# Nanobody design against a Bacteroidota dehydratase

The target is 3-hydroxyacyl-ACP dehydratase from Bacteroidota.

Target sequence: MEYEFIVEINPDDTLFQGHFPGRPVLPGVCTIQIVKECICSVLGKDLHFMNISQCKFIGMVDPQIDNRLTITFSYKNDEEQKTMVNASVSNADRVVSKIKAALV

Starting nanobody, numbered sequentially along the chain: QVQLQESGGGLVQPGGSLRLSCAASGDTSGAAGLGWYRQSPGKQRELVATIFPRFGTYHVYSVKGRFTISRENAKNAWYLQMNSLKPEDTGVYYCHARFPGRPSSWGQGTQVTVSS

Folding the sequences together gives this model.
């Protein structure tokens, strides 16, 4: 089953102020965290990355230009209760990140 | 540990509005998610909307444009404004706070019934 989150980023978040002072750009590690938070919210659980088998940062995210991210992901649980995730993060019509990971 | 209490549920006609409130006791700083879930009869609890304090907000597709989640830090509370209610929105609504490396907290639930 595939899920779609449309997350509206708060451009005034203090997280942006330390990464590129004067030009708040969403750091690539934040897209990984947003994907995790979406999955945790769907499952109602506090999950943590066990490993990230693929992580591609294809484009930059400037929340002052476009503060909407579309996160699409699918997951499945294996027999050891690991959650295997395949996710894409998009800005407008453009993919900016691709992530494959295991969470527990 | 943070304790949560919902209020604002009730019986409303289709097309009506309700505002749900979640009051937290205890420290909600560092929360990864502050959300609303619902459980319809015979169904599993499902996400309705969430605030990611570091990133933004999310609403599930079926309520997009009708429901709005918001937060009031000074009162340690978050809200779900529910407009244009439909019979399909009937269920028990729970607020939820999730913290990295700590147990999450659930409220006791508040009944929302949309019926003519």
């Amino acid at each position: 089953m595939e899920y779609e989150f449309i997350v509206e980023i708060n451009p005034d978040d203090t997280l942006f102020q330390g990464h590129f002072p004067g030009r708040p750009v969403l750091p690539g590690v934040c897209t990984i965290q947003i994907v995790k938070e979406c999955i945790c919210s769907v499952l109602g659980k506090d999950l943590h990355f066990m490993n990230i088998s693929q992580c591609k940062f294809i484009g930059m995210v400037d929340p002052q230009i476009d503060n909407r991210l579309t996160i699409t992901f699918s997951y499945k649980n294996d027999e050891e209760q690991k959650t295997m995730v395949n996710a894409s993060v998009s800005n407008a019509d453009r993919v900016v990140s691709k992530i494959k990971a295991a969470l527990v | 540990q943070v304790q949560l209490q919902e209020s604002g549920g009730g019986l409303v006609q289709p097309g009506g509005s309700l505002r749900l409130s979640c009051a937290a006791s205890g420290d909600t700083s560092g929360a990864a998610g502050l959300g609303w879930y619902r459980q319809s009869p015979g169904k599993q609890r499902e996400l309705v909307a969430t605030i990611f304090p570091r990133f933004g907000t999310y609403h599930v597709y079926s309520v997009k444009g009708r429901f709005t989640i918001s937060r009031e830090n000074a009162k340690n509370a978050w809200y779900l404004q529910m407009n244009s209610l439909k019979p399909e929105d009937t269920g028990v609504y729970y607020c939820h706070a999730r913290f990295p490396g700590r147990p999450s907290s659930w409220g006791q639930g508040t009944q929302v019934t949309v019926s003519s």

Nothing here is measured at the bench: all structures and effects on binding are computed predictions.

## CDR2 and the target's strand

Q: What do F55Y in CDR2 and P100A in CDR3 do to the starting nanobody, the first template?

A: Predicted binding is essentially unchanged, and neither substitution is kept. F55 lies against target Q33, I34 and E37, whereas the more polar tyrosine hydrogen-bonds to Q33 and leaves I34. Either residue at position 100 only grazes target D46.

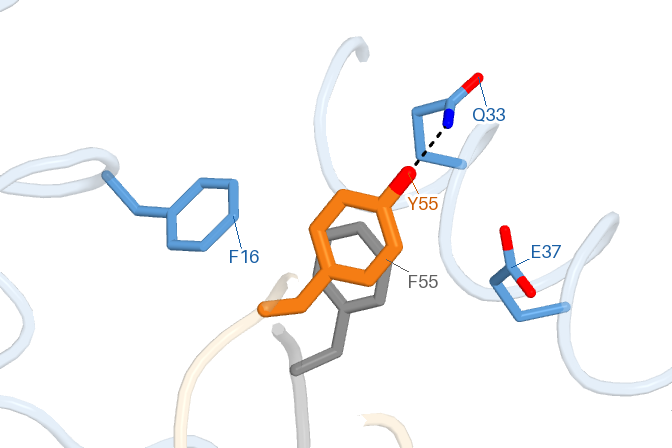
F55Y near target F16, Q33 and E37, with the old binder overlaid on the new pose, the old side chain gray, the new orange and target residues blue. These views use one predicted model apiece and draw its polar contacts as dashes; only those that persist from model to model count as bonds in the text.

Q: How do T57A and Y58V in CDR2 fare?

A: They bring a large predicted gain, and this design becomes the template. Y58 has no stable partner, but valine nestles against target F5, V7 and C38. Position 57 goes from brushing target E8 to pairing backbones with it, and binder R54 gains backbone hydrogen bonds to target T14 and L15. A compact hydrophobic residue may let the loop settle closer, though neither substitution is tested alone.

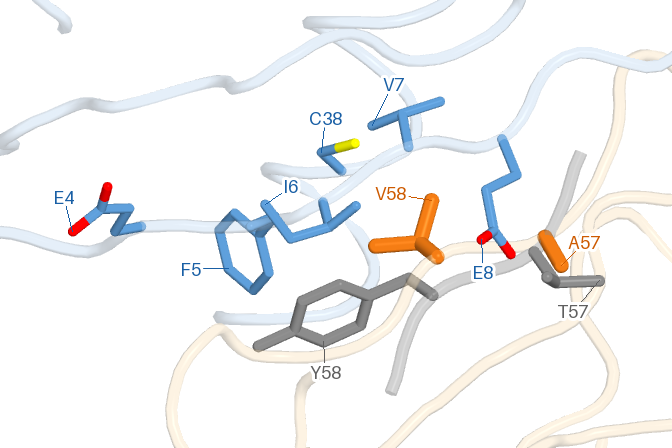
Y58V and T57A beside target F5, V7, E8 and C38.

## The CDR2 loop and nearby CDR3

Q: What follows from F99W and P100S in CDR3?

A: The pair is predicted to be tolerated, and the template stays. Both positions skim target D46 before and after, so they probably contribute little. Binder R98 loses its salt bridge to D46 at no evident cost.

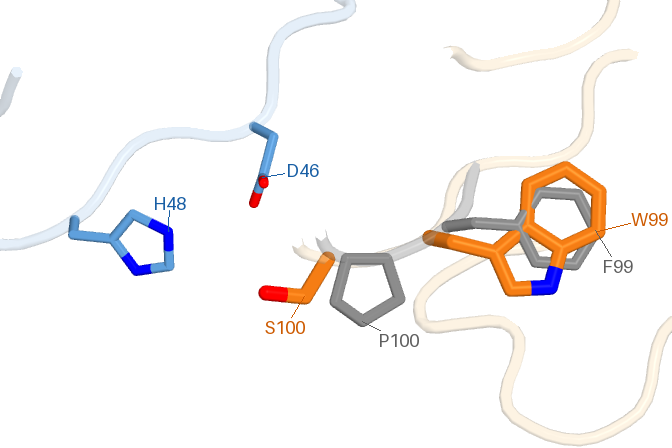
P100S and F99W near target D46 and H48.

Q: What happens with F52Y and G56A in CDR2?

A: Predicted binding is greatly reduced. F52 rests on target helix residues E37, C38 and S41; tyrosine hydrogen-bonds to S41 and the E37 backbone but gives up C38. Alanine loses glycine's backbone hydrogen bond to target D13. The hydroxyl may displace the ring, or the loop may need glycine's flexibility.

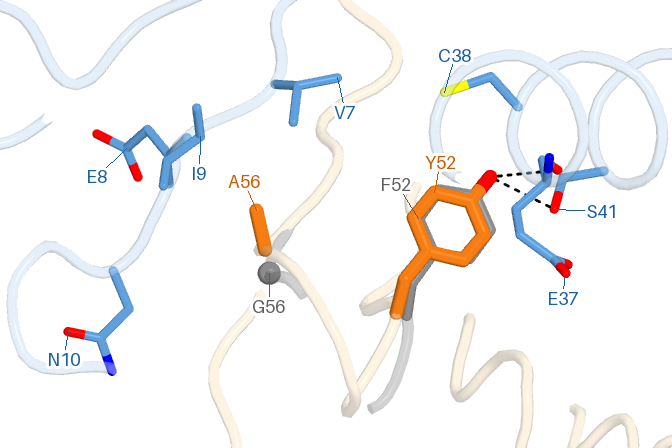
F52Y and G56A with target V7, E8, E37, C38 and S41.

Q: How does the loop respond to P53W and F55P?

A: The result is a predicted loss. F55 sits among target V7, L15, F16, I34 and E37 and pairs backbones with N10. Proline, lacking both an aromatic ring and a backbone NH, makes only glancing contacts, and the pose moves. Position 53 remains marginal despite tryptophan's bulk.

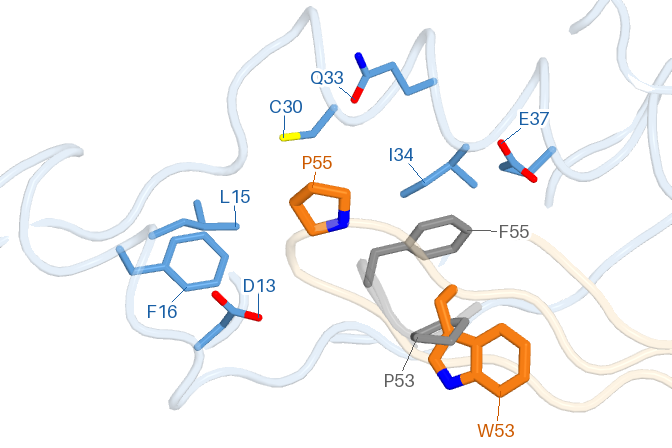
F55P and P53W among target L15, F16, Q33 and E37.

Q: What about F52L with F55N?

A: This design is predicted to weaken binding. Leucine keeps target E37 but releases C38 and S41, while asparagine merely brushes target N10. A small polar amide seems a poor substitute for F55 in its largely hydrophobic patch.

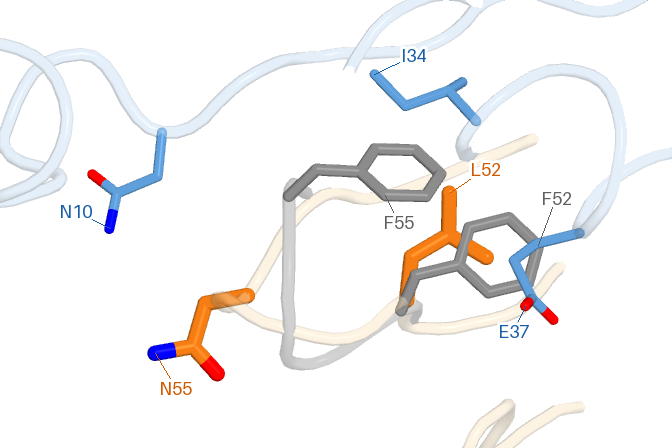
F55N and F52L near target N10, I34 and E37, with the old binder overlaid on the new pose.

Q: And F52L with V58I?

A: Predicted binding is about the same, so the template stands. L52 again holds only target E37, and isoleucine keeps target F5 and C38 but not V7. Binder R54 also loses its bonds to target T14 and L15, so their loss alone need not be costly. Tolerance of leucine here points to F55N as the likelier problem in the previous design.

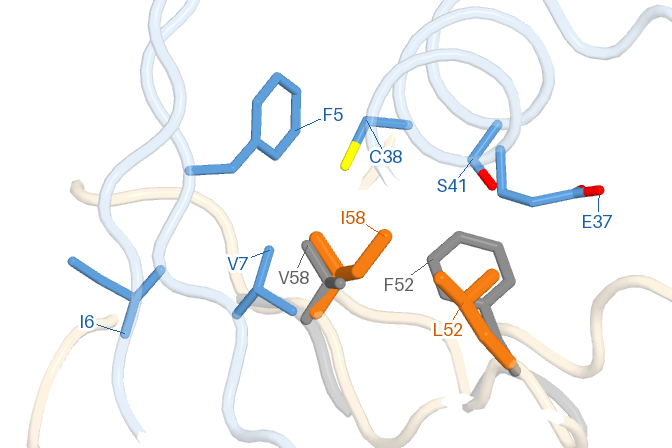
V58I and F52L against target F5, V7, E37 and C38.

Q: What comes of F55A in CDR2 and F99L in CDR3?

A: They are predicted to be severely damaging. Alanine only grazes target Q33 and I34, and neighboring binder G56 loses its bond to target D13. Position 99 stays at the fringe by target D46, so vacating the F55 patch is the probable cause.

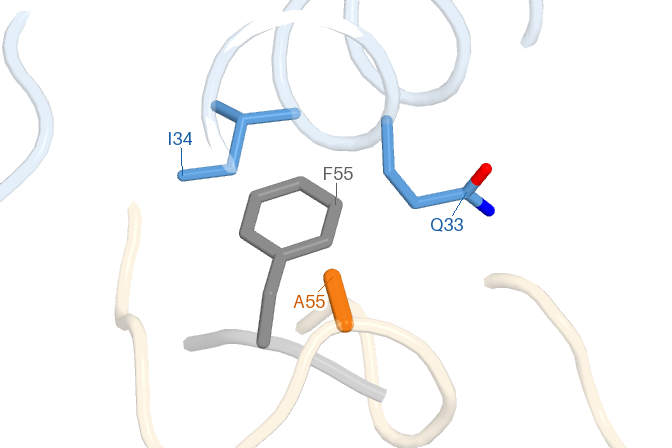
F55A beside target Q33 and I34, with the old binder overlaid on the new pose.

Q: How do P53V and F55L affect the interface?

A: Predicted binding is reduced. Leucine meets target Q33 and I34 but misses L15 and F16, and valine loses proline's faint contact with target D13 and T14. The nanobody shifts, bringing its V60 onto target V7 and C38. Hydrophobicity alone may not suffice at 55, although losing proline's rigidity could also matter.

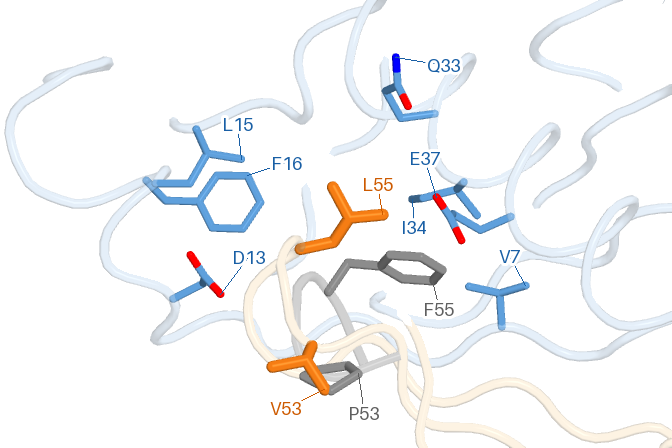
F55L and P53V with target L15, F16, Q33 and I34.

Q: What is the effect of V58Y with F99W?

A: There is a predicted loss. Tyrosine lies against target I9 in place of valine's partners F5, V7 and C38, while position 99 still hardly reaches target D46. Since an earlier design tolerates F99W, the likely explanation is a ring too large for valine's site.

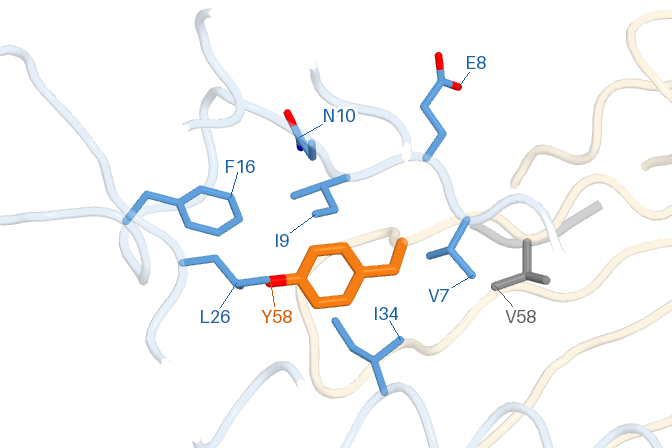
V58Y near target V7, I9 and F16, with the old binder overlaid on the new pose.

Q: How do F52S and F55Y fare together?

A: They are predicted to weaken binding greatly. Serine, apparently too small to cover the helix, retains only a trace of contact with target E37. Tyrosine keeps target L15 and I34 but trades V7, F16 and E37 for C30 and Q33, and the backbone bond to N10 disappears.

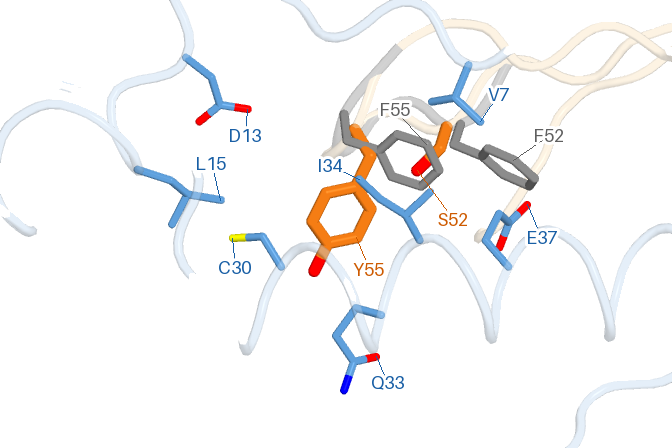
F55Y and F52S among target L15, C30, Q33, I34 and E37.

## Backbone pairing along CDR2

Q: What do A57T and H59M do?

A: Predicted binding is improved, and both substitutions enter the template. Positions 57 and 59 keep their backbone hydrogen bonds to target E8 and I6 respectively, and binder R98 gains packing against target D46. These contacts do not clearly explain the gain, though threonine's preference for extended strands might help. Alanine is evidently unnecessary for the E8 pairing.

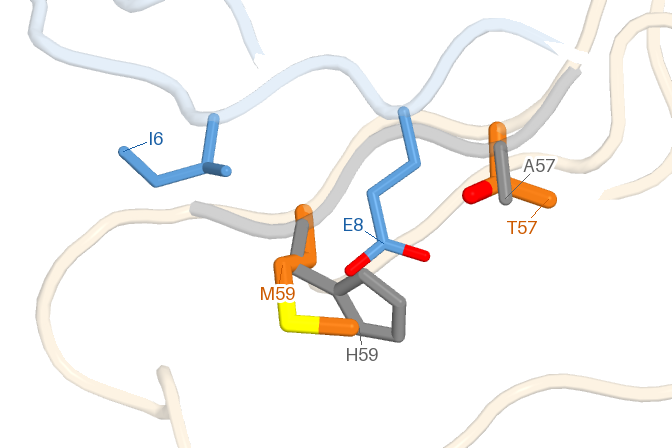
A57T and H59M alongside target I6 and E8.

Q: What happens with R54Y and T57W?

A: A large predicted loss follows. Tyrosine abandons arginine's contacts with target T14 and L15. Tryptophan leaves target E8 to pair with N10 and lie against I9, D13, F16, L26 and I34. In the shifted pose binder F55 loses N10 and L15, suggesting that the rings compete for one patch.

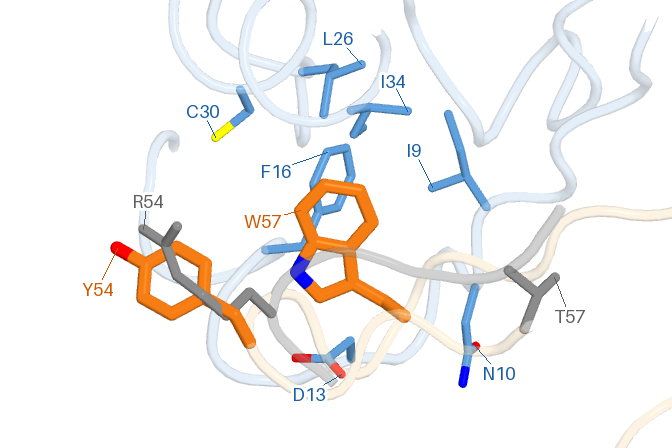
T57W and R54Y near target I9, N10, F16 and I34, with the old binder overlaid on the new pose.

Q: What about F55H and M59L?

A: Predicted binding is sharply reduced. Leucine preserves the backbone bond to target I6, but histidine rests only on target Q33, giving up N10, L15, F16, I34 and E37. Its ring is plausibly too polar for phenylalanine's site.

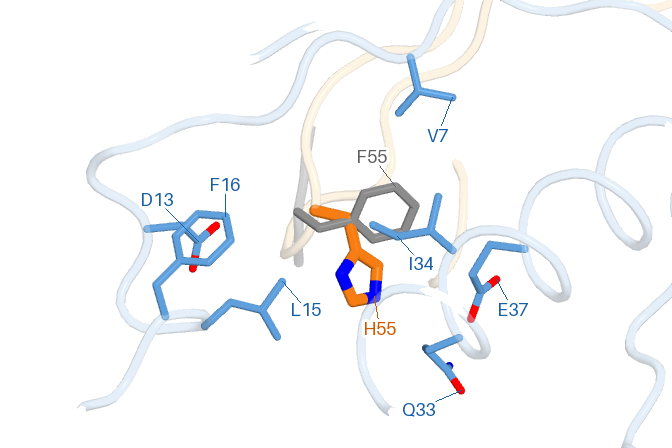
F55H with target L15, F16, Q33 and I34.

## The target helix and the loops around it

Q: How does a design with A32Y in CDR1 and P53D in CDR2 fare?

A: It is predicted to be highly damaging to binding. Tyrosine turns a faint contact with target E37 into packing and a hydrogen bond, yet binder F52 loses target C38 and S41, and framework L47 loses target V42. The ring may pry the binder off the helix, or aspartate, replacing proline at the edge of target D13, may add charge repulsion.

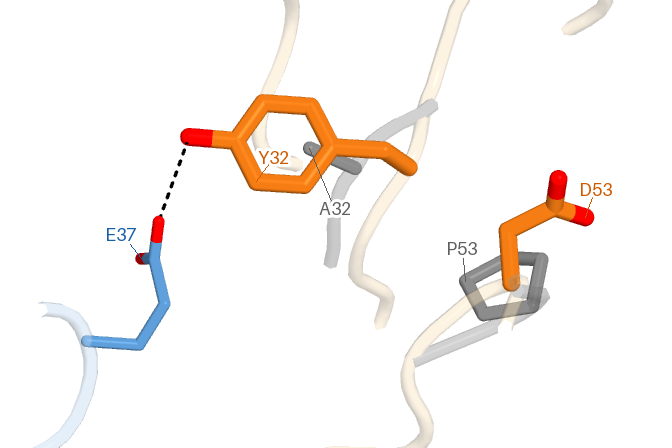
A32Y and P53D with target E37, with the old binder overlaid on the new pose.

Q: What is the effect of F55Y with M59F?

A: The pair is predicted to weaken binding. Position 59 still pairs backbones with target I6. Tyrosine retains target N10, L15 and I34 but exchanges F16 and E37 for Q33. Its hydroxyl, tolerated in the starting nanobody, may hinder the closer fit that phenylalanine now achieves.

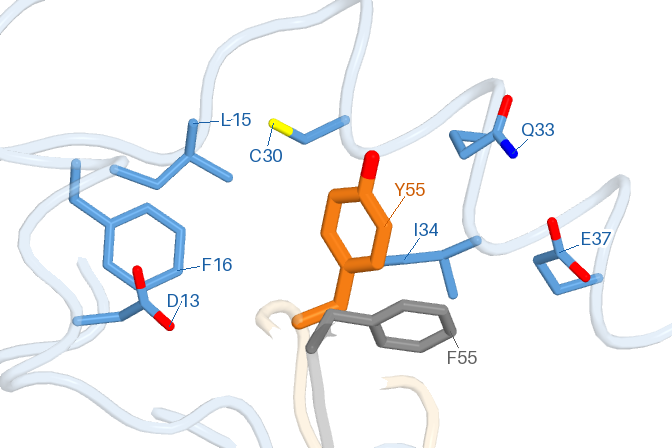
F55Y among target L15, F16, Q33, I34 and E37.

Q: What follows from G56D in CDR2 and R98L in CDR3?

A: The outcome is a large predicted loss. Leucine keeps target C40 and adds K45, but cannot replace arginine's salt bridges to target E37 and D46. Aspartate loses glycine's backbone bond to target D13. Both substitutions make the binder more negative near acidic residues, so either could be responsible.

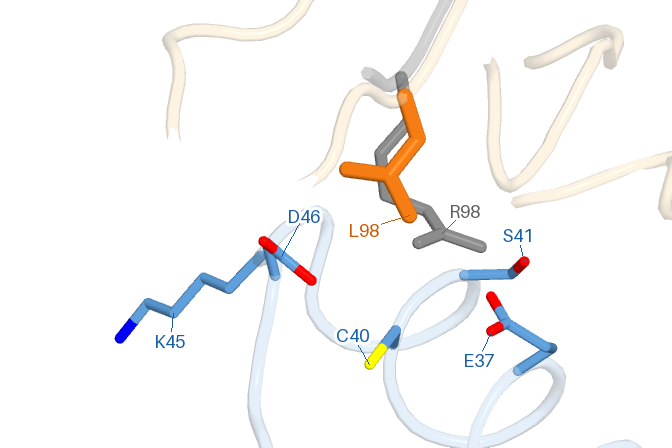
R98L near target E37, C40, K45 and D46.

Q: What comes of T28I in CDR1 and V58A in CDR2?

A: They are predicted to be advantageous, and both join the template. Position 28 has no lasting target contact either way. Alanine keeps target V7 but releases F5 and C38. Binder F55 regains V7, and binder R98 trades target D46 for a hydrogen bond to S41. The smaller residue may ease the loop's fit, but the contacts leave the reason uncertain.

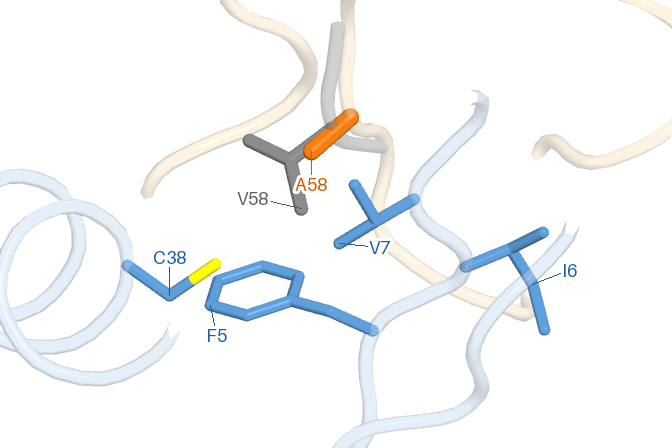
V58A beside target F5, I6, V7 and C38.

Q: How do A32S and F55Y fare?

A: Predicted binding is reduced. Serine, like alanine, only skims target E37. Tyrosine swaps target V7, L15 and F16 for C30 and Q33, again suggesting that its hydroxyl draws the ring out of the hydrophobic patch.

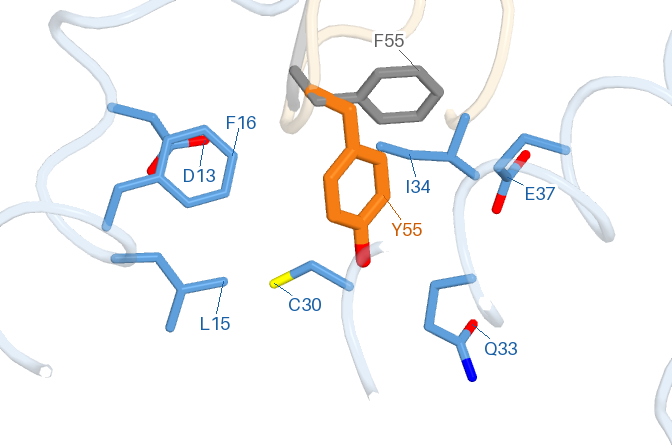
F55Y with target L15, F16, C30, Q33 and I34.

## The whole interface

The best design differs from the start by T28I, Y58A and H59M, with a large predicted gain and a confidently modelled interface.

Final sequence: QVQLQESGGGLVQPGGSLRLSCAASGDISGAAGLGWYRQSPGKQRELVATIFPRFGTAMVYSVKGRFTISRENAKNAWYLQMNSLKPEDTGVYYCHARFPGRPSSWGQGTQVTVSS

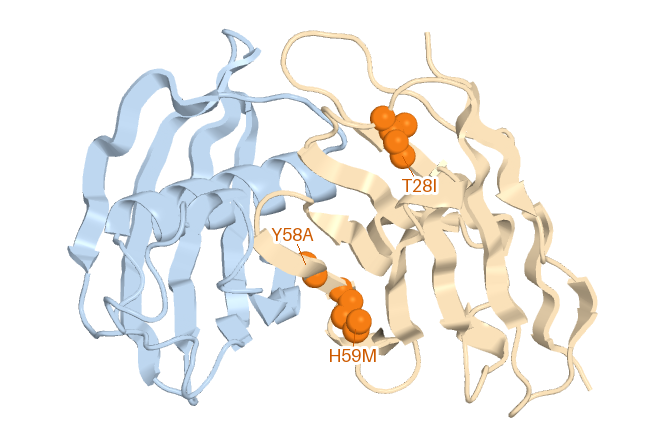
The final complex, with the target pale blue, the binder pale orange and side chains that differ from the start as orange spheres.

The predictions favor a CDR2 whose backbone pairs with target I6, E8 and N10, with phenylalanine at binder position 55 covering target V7, L15, F16 and I34. They favor a small aliphatic residue at 58, flanked by threonine and methionine, and phenylalanine or leucine at 52 against the target helix. Binder G56, bonded to target D13, and R98, salt-bridged to target E37, appear worth keeping, though neither is tested alone. The predictions argue against smaller or more polar residues at 52 and 55 (leucine at 52 excepted), large rings at 57 and 58, and acidic residues facing target D13.